The binder in this design run, a nanobody, covers a largely helical face of the probable U2 small nuclear ribonucleoprotein B'' from Schizosaccharomyces pombe. The helix exposes methionine, tyrosine and leucine, with charged residues toward one end and a phenylalanine-rich loop alongside. Nothing here was measured in a lab: every structure and every effect is a computed prediction.

The target sequence: MNQNTLYVNNLNDKINKNDLRTALYMLFSTYGTVVDIVALKTPKMRGQAHVVFFDPSAAAIAMKALKNFIFFGKEMKIQYAHSKSKIIERIVAENDSRGPLKRLRDEADLE

The starting nanobody: QLQLVESGGGLVQPGGSLRLSCEASGFVSSILIEGWYRQAPGKQRELVAFILSSGITQYADSVKGRFTISRDNAKNTVYLQMNSLRPEDTAIYYCATVRRASRYSSRLVAYWGKGTPVTVSS

The predicted pose of the binder on its target:
Amino acid sequence: MNQNTLYVNNLNDKINKNDLRTALYMLFSTYGTVVDIVALKTPKMRGQAHVVFFDPSAAAIAMKALKNFIFFGKEMKIQYAHSKSKIIERIVAENDSRGPLKRLRDEADLE
Amino acid sequence: QLQLVESGGGLVQPGGSLRLSCEASGFVSSILIEGWYRQAPGKQRELVAFILSSGITQYADSVKGRFTISRDNAKNTVYLQMNSLRPEDTAIYYCATVRRASRYSSRLVAYWGKGTPVTVSS
């Protein structure tokens, strides 16, 4: 069981990927630090997202607070991710391959 | 350094109206979404409304039909028009944004204003 990652489905799949990811970030950041959000528009992954929190307690709070929450006209369904997903593993691998220089520049741009 | 300044809060009677403003300054070109949250004493902060850069909006059910979010891109300002105010709308209202960490980053960062208090009381 992945206690820091939430699986979200029944999302409005008419919302483009970037808008959906950004809106989920804003909504879920209410409850704690969000490390990442994975939202793909492929046929298998449409209307679905994974929200990764830094702290498992934030994930628990978000799940309780957003029960039955209507998001872009559809009721979000939220559960703990069953296991580390292959999608999250790909993102971790991609982040590792970006290299130290790009990561340092990104951090400088924050402040 | 992105900064958000809220204004327009105050004391108002039930049924009255207020217009909140949130002016953004600094790295505004990377802002992707703007919105309003509120927090009443002893309660958890909750989403009130947001507007995406695409113009798509979302409202909490408790304010739908009474509140309207809008944006003036020329002034880098987002507004929350609050009509038919009720005592349960009493809270500190916070402006919030999400932007990319940099022009080339997919990482997102949230920024929060200091808040503007709204009291609805007879």
């Amino acid at each position: 069981m992945n206690q820091n990652t939430l699986y979200v489905n029944n999302l409005n799949d008419k919302i483009n990927k970037n808008d959906l990811r950004t809106a989920l970030y804003m909504l879920f950041s209410t409850y704690g630090t969000v490390v990442d959000i994975v939202a793909l528009k492929t046929p298998k992954m449409r209307g679905q997202a994974h929200v990764v929190f830094f702290d498992p307690s934030a994930a628990a709070i978000a799940m309780k607070a957003l029960k039955n929450f209507i998001f872009f006209g559809k009721e979000m369904k939220i559960q703990y991710a069953h296991s580390k997903s292959k999608i999250i593993e790909r993102i971790v691998a991609e982040n590792d391959s970006r290299g130290p220089l790009k990561r340092l520049r990104d951090e400088a741009d924050l402040e | 350094q992105l900064q958000l300044v809220e204004s327009g809060g105050g004391l108002v009677q039930p049924g009255g109206s207020l217009r909140l403003s949130c002016e953004a300054s600094g790295f505004v070109s990377s802002i992707l979404i703007e919105g309003w949250y509120r927090q009443a004493p002893g309660k958890q902060r909750e989403l009130v409304a947001f507007i995406l850069s695409s113009g798509i909006t979302q409202y909490a059910d408790s304010v739908k039909g009474r509140f309207t979010i809008s944006r003036d891109n020329a002034k880098n300002t987002v507004y929350l028009q609050m009509n038919s105010l009720r005592p349960e709308d009493t809270a500190i209202y916070y402006c919030a944004t999400v932007r990319r960490a940099s022009r080339y980053s997919s990482r997102l960062v949230a920024y929060w204003g200091k808040g503007t208090p709204v009291t609805v009381s007879s």

Each step mutates the current lead, the best design so far, in its binding loops: CDR1, CDR2 and CDR3.

Step 1 pairs Q58N in CDR2 with S105T in CDR3, and the modelled interaction stays about the same. Q58 lies against target F71 and F72 and hydrogen-bonds to that loop's backbone. The shorter asparagine keeps only the bond to F72, at no apparent cost, while T105 finds no lasting contact.

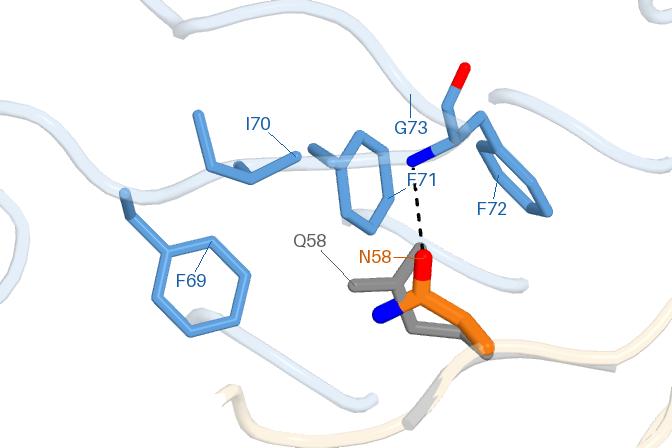
Q58N beside target F69 to G73, with the old side chain gray, the new one orange and target residues blue. Here and below, any dashes link polar atoms that lie close in one sampled model; only those that persist from model to model count as bonds in the text.

Step 2, L108M in CDR3, also leaves the predicted strength level. Methionine reaches beyond target Y25 to R21 and T22 and keeps the backbone hydrogen bond to Y25, but the starting design remains the lead.

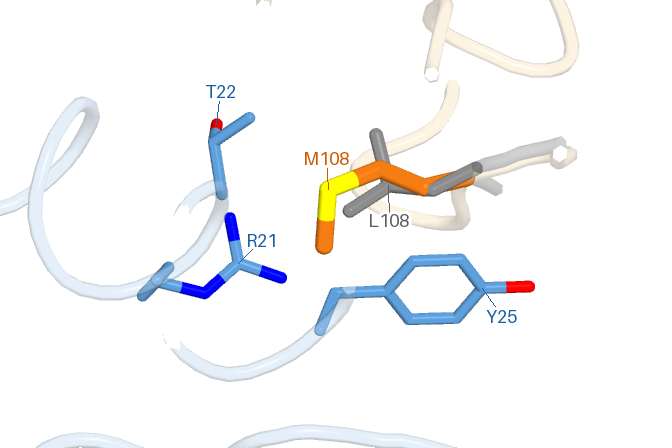
L108M with target R21, T22 and Y25.

With I56R and Q58Y in CDR2, step 3 makes the modelled interaction stronger, and both mutations carry forward. Arginine rests on target I15 and F72, as isoleucine did. Tyrosine gives up glutamine's hydrogen bonds but meets target F69 as well as F71 and F72. A ring plausibly suits this aromatic cluster, though the credit belongs to the pair.

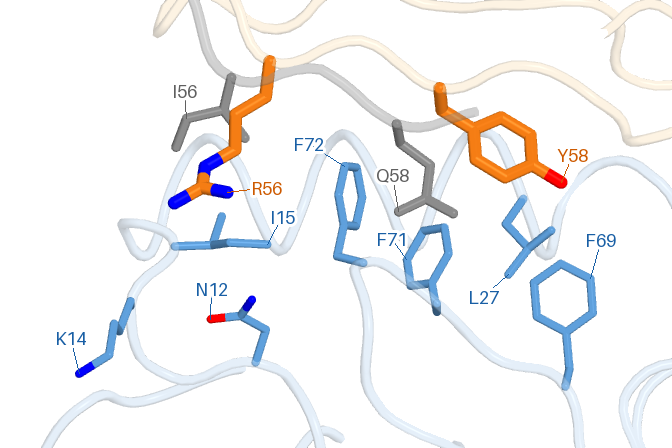
Q58Y and I56R near target I15, F69, F71 and F72.

Step 4 tries L52F in CDR2 and S106Q in CDR3; the modelled interaction gets weaker. Position 52 keeps target D19 but trades T22 for F72. Position 106 loses its backbone hydrogen bond to target R21 and meets P100 and R103 instead. The nanobody docks differently, so blame is hard to assign.

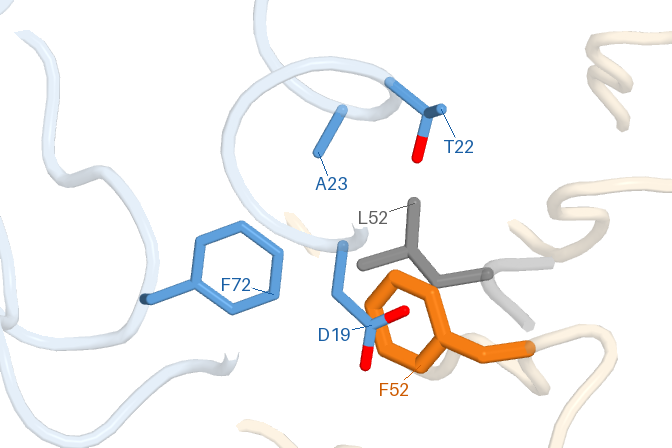
L52F among target D19, T22, A23 and F72.

Step 5 brings A101P and L108Y to CDR3, and the modelled interaction gets slightly stronger, making this the current lead. Tyrosine keeps leucine's contacts with target R21 and Y25, reaches I37 and hydrogen-bonds to R21, perhaps replacing the bond that binder S106 loses. Proline makes no steady contact, but could help by stiffening the loop.

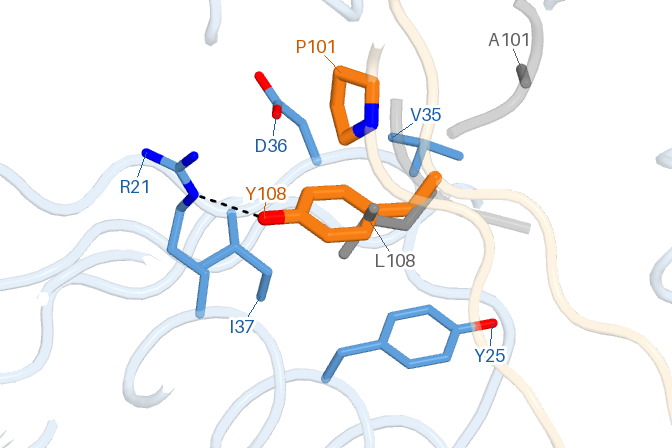
L108Y and A101P near target R21, Y25 and I37, with the old binder overlaid on the new pose.

In step 6, R56V and Y108I weaken the modelled interaction. Valine holds target F72 but loses I15, and isoleucine retains only target Y25. These shorter, branched side chains may lack reach, though either could be responsible.

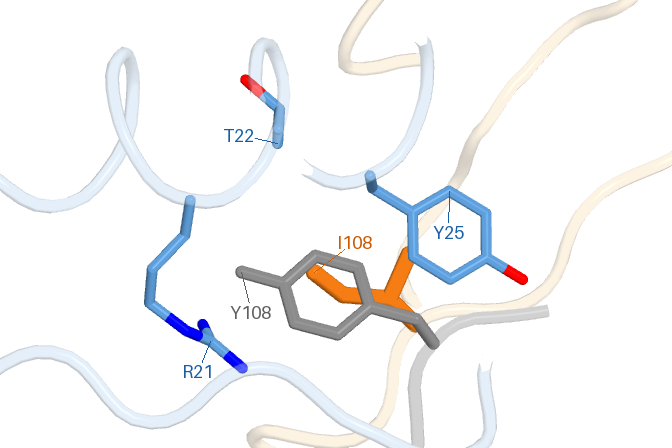
Y108I near target R21, T22 and Y25, with the old binder overlaid.

Step 7, V28T in CDR1, makes little difference to the prediction. Neither side chain stays in contact with the target, which probably explains why adding a hydroxyl matters so little.

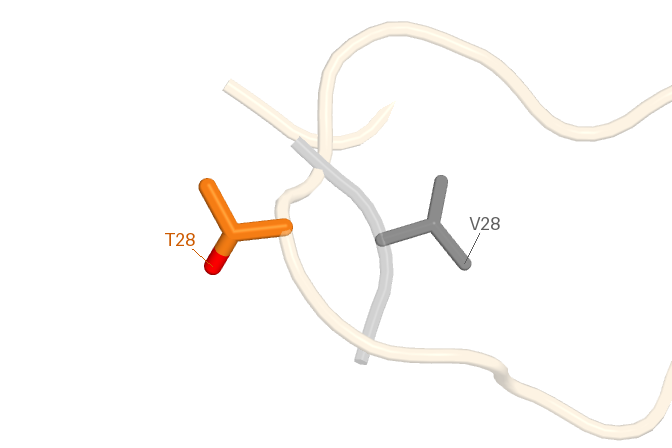
V28T in an overlay, with no target residue close enough to draw.

Step 8 combines R56Y with Y108N, and the modelled interaction holds steady. Y56 only grazes target K14, I15 and F72, while N108 exchanges tyrosine's contacts for a hydrogen bond to target T33. Neither replaced residue seems indispensable, but the lead keeps both.

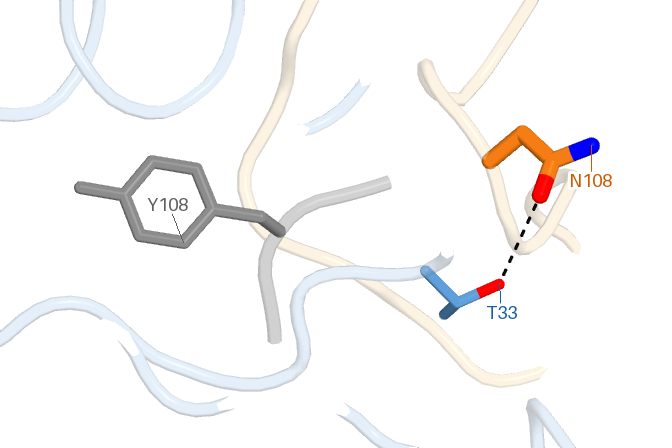
Y108N beside target T33, with the old binder overlaid.

For step 9, E34N in CDR1 and T57W in CDR2 leave the predicted strength much as it was. Position 34 keeps target M26 and lets go of T22. Tryptophan, for all its bulk, merely brushes target F72, as threonine did.

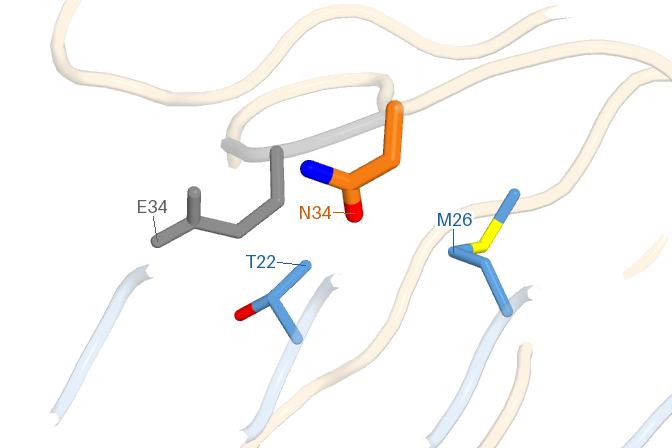
E34N next to target T22 and M26.

Step 10 introduces F50W and Y108V, and the modelled interaction gets far weaker. In the lead, F50 of CDR2 sits between the target's helix (A23, M26) and loop (F71, F72). Tryptophan may overfill that space, or valine may sacrifice too much at 108. The mutant cannot be placed reliably, so both ideas are guesses.

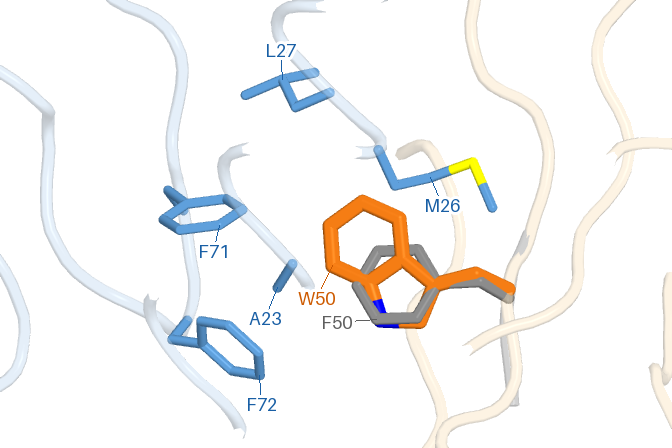
F50W with target A23, M26, L27, F71 and F72, with the old binder overlaid.

Step 11 is A110F in CDR3, which makes the modelled interaction slightly stronger and joins the current lead. Alanine touched target Y25, whereas phenylalanine lies on M26 and S29, and binder Y37 now meets target T30. The ring likely helps by covering more of the helix's greasy surface.

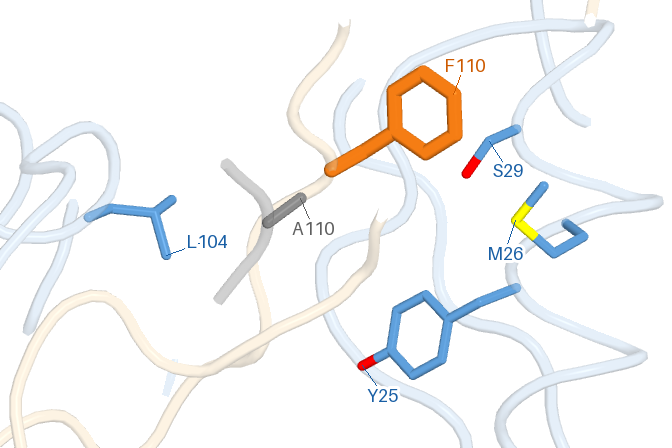
A110F beside target Y25, M26 and S29.

After F50I and S102R in step 12, the modelled interaction is essentially unchanged. Isoleucine touches the same target residues as phenylalanine, suggesting that position 50 need not be aromatic. In CDR3, previously unengaged position 102 brings a positive charge near target R21, also positive. Neither mutation is kept.

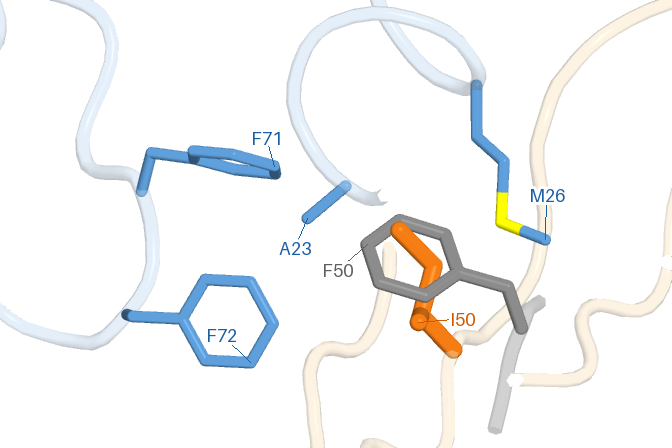
F50I among target A23, M26, F71 and F72.

Step 13, F110N, weakens the modelled interaction. Asparagine leaves target M26 and S29 for Y25, and binder Y37 loses its packing against target T30. This roughly undoes step 11 and supports a preference for hydrophobic bulk here.

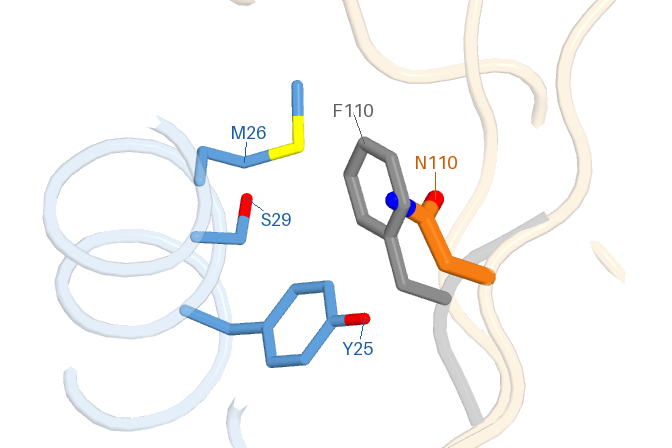
F110N with target Y25, M26 and S29.

Step 14 makes Y58Q and S106T, and the modelled interaction becomes far weaker. Glutamine still touches target F69, F71 and F72 and regains its hydrogen bonds to the backbone, while T106 skims target V35. Those contacts do not explain the drop. Losses elsewhere may contribute, as binder F50 parts from target F71 and binder S54 from target D19.

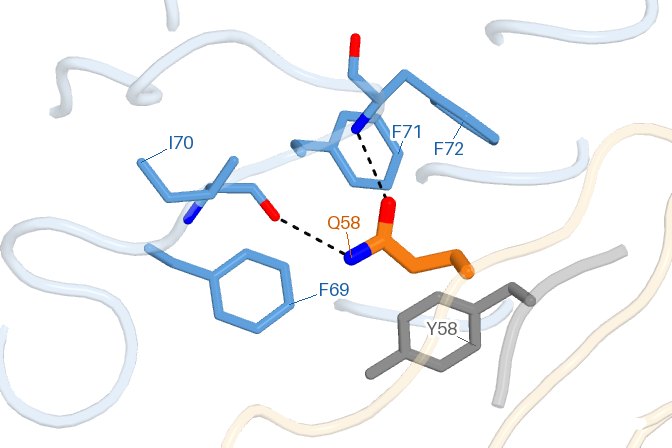
Y58Q against target F69 to F72.

In step 15, A96K and P101Y in CDR3 give about the same predicted strength. Alanine scarcely reached target M26; lysine hydrogen-bonds to its backbone and to S29 and T30. Tyrosine finds target D106 and L110. However, binder R45 loses its own bonds to target S29 and T30, possibly cancelling the gain.

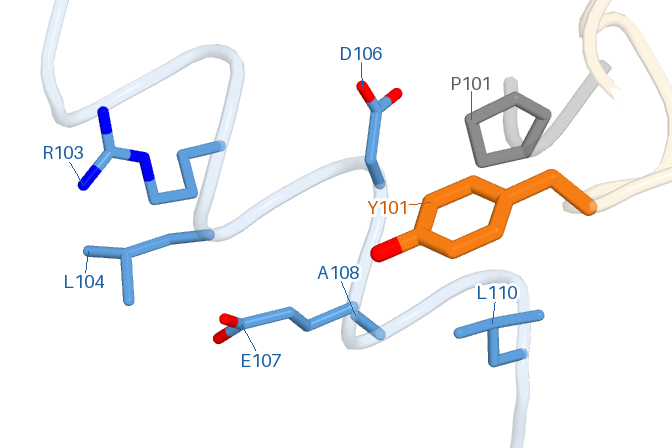
P101Y near target D106, E107 and L110.

Step 16, V98K in CDR3, barely moves the modelled interaction. Lysine keeps valine's contact with target Y25 and swaps M26 for a hydrogen bond to T22, apparently an even trade.

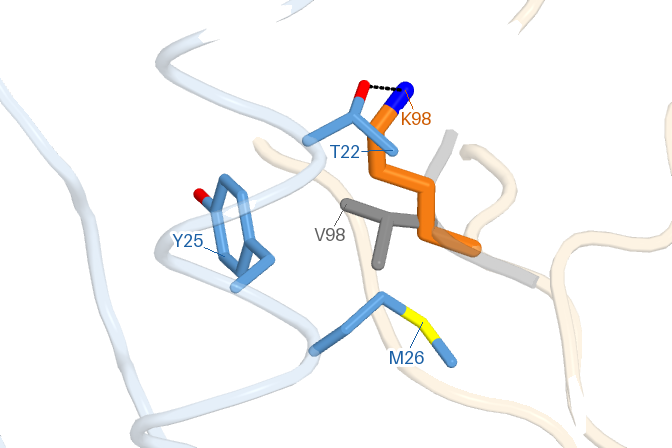
V98K beside target T22, Y25 and M26.

Step 17 takes P101Y alone, with no real change in predicted strength. Proline hardly touched target E107, and tyrosine settles against target L110, but this contact near the chain's end brings no evident benefit.

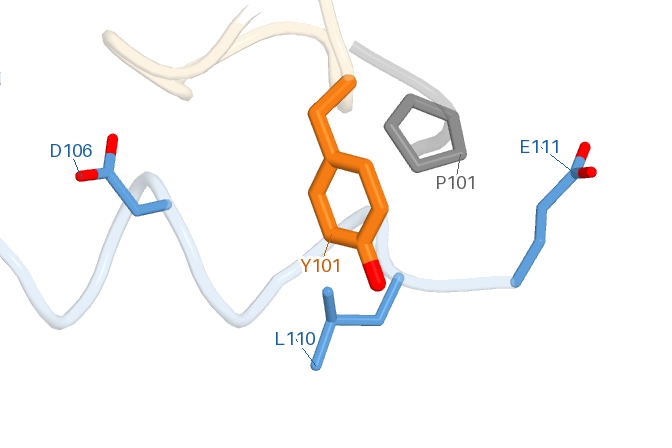
P101Y near target D106, L110 and E111, with the old binder overlaid.

With R99H in CDR3, step 18 leaves the modelled interaction level. Neither residue engages the target steadily, and new contacts from binder R107 to target V35, I91 and N95 yield no net gain.

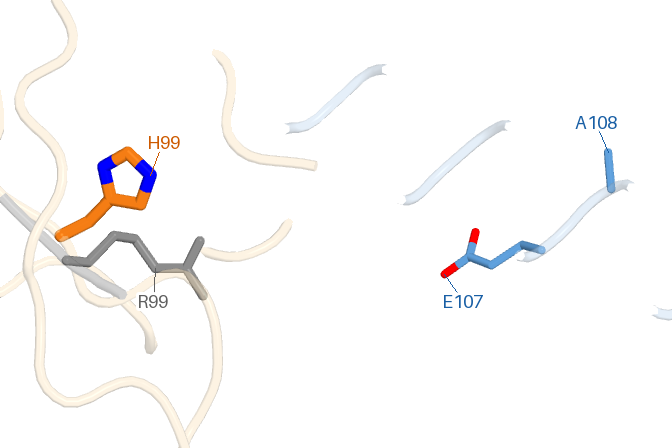
R99H with target E107 and A108.

Step 19 tries V109Y in CDR3, and the modelled interaction gets weaker. Valine had no stable partner, while tyrosine reaches target R103 and E107. The cost may lie in CDR2, where L52, S54 and Y58 lose their respective interactions with target A23, D19 and F71.

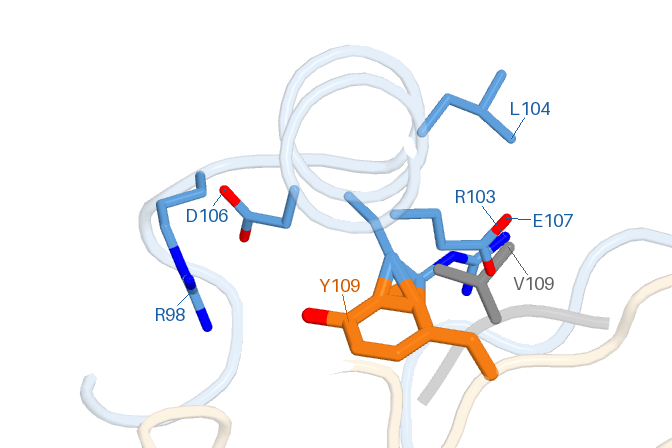
V109Y near target R103, L104 and E107.

The best design is the lead from step 11, carrying I56R, Q58Y, A101P, L108Y and A110F. Its modelled interaction is far stronger than the starting design's, and its interface is predicted with confidence.

Its sequence: QLQLVESGGGLVQPGGSLRLSCEASGFVSSILIEGWYRQAPGKQRELVAFILSSGRTYYADSVKGRFTISRDNAKNTVYLQMNSLRPEDTAIYYCATVRRPSRYSSRYVFYWGKGTPVTVSS

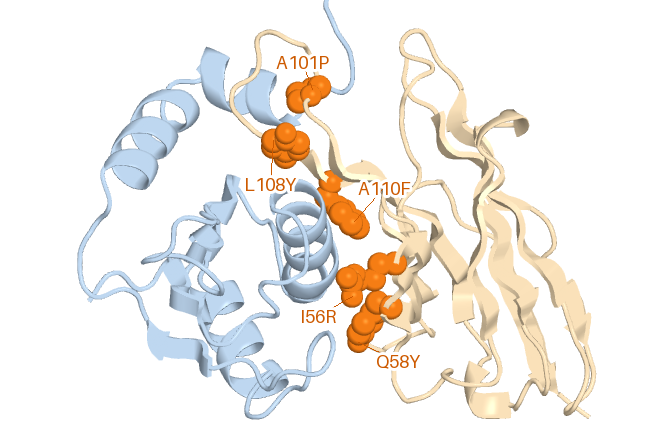
The final complex, with the target pale blue, the binder pale orange and the mutated side chains as orange spheres.

The predictions favor a binder that covers both the target's helix around M26 and its F69, F71 and F72 cluster with hydrophobic side chains. The cleanest evidence is at binder position 110, where phenylalanine beats alanine slightly and asparagine plainly. Tyrosine looks preferable at 58, although it was only gained or lost alongside another mutation. Position 50 accepts phenylalanine or isoleucine. R56 and Y108 serve well at the edges, but a tyrosine and asparagine pair does about as well.

Around these, the favored design keeps framework Y37 and L47 and CDR3 V98 against target M26, and binder L52 against target D19 and A23. Hydrogen bonds flank the patch, from binder S53 and S54 to target D19 and from binder R45 to the backbone of target S29 and T30.

The predictions discourage asparagine at binder position 110 and tyrosine at 109. On the less certain evidence of paired mutations, they also discourage larger rings at 50 and 52, and valine or isoleucine at 108. Extra hydrogen bonds or contacts with the target's C-terminal stretch bring no dependable predicted gain, so preserving the central packing comes first.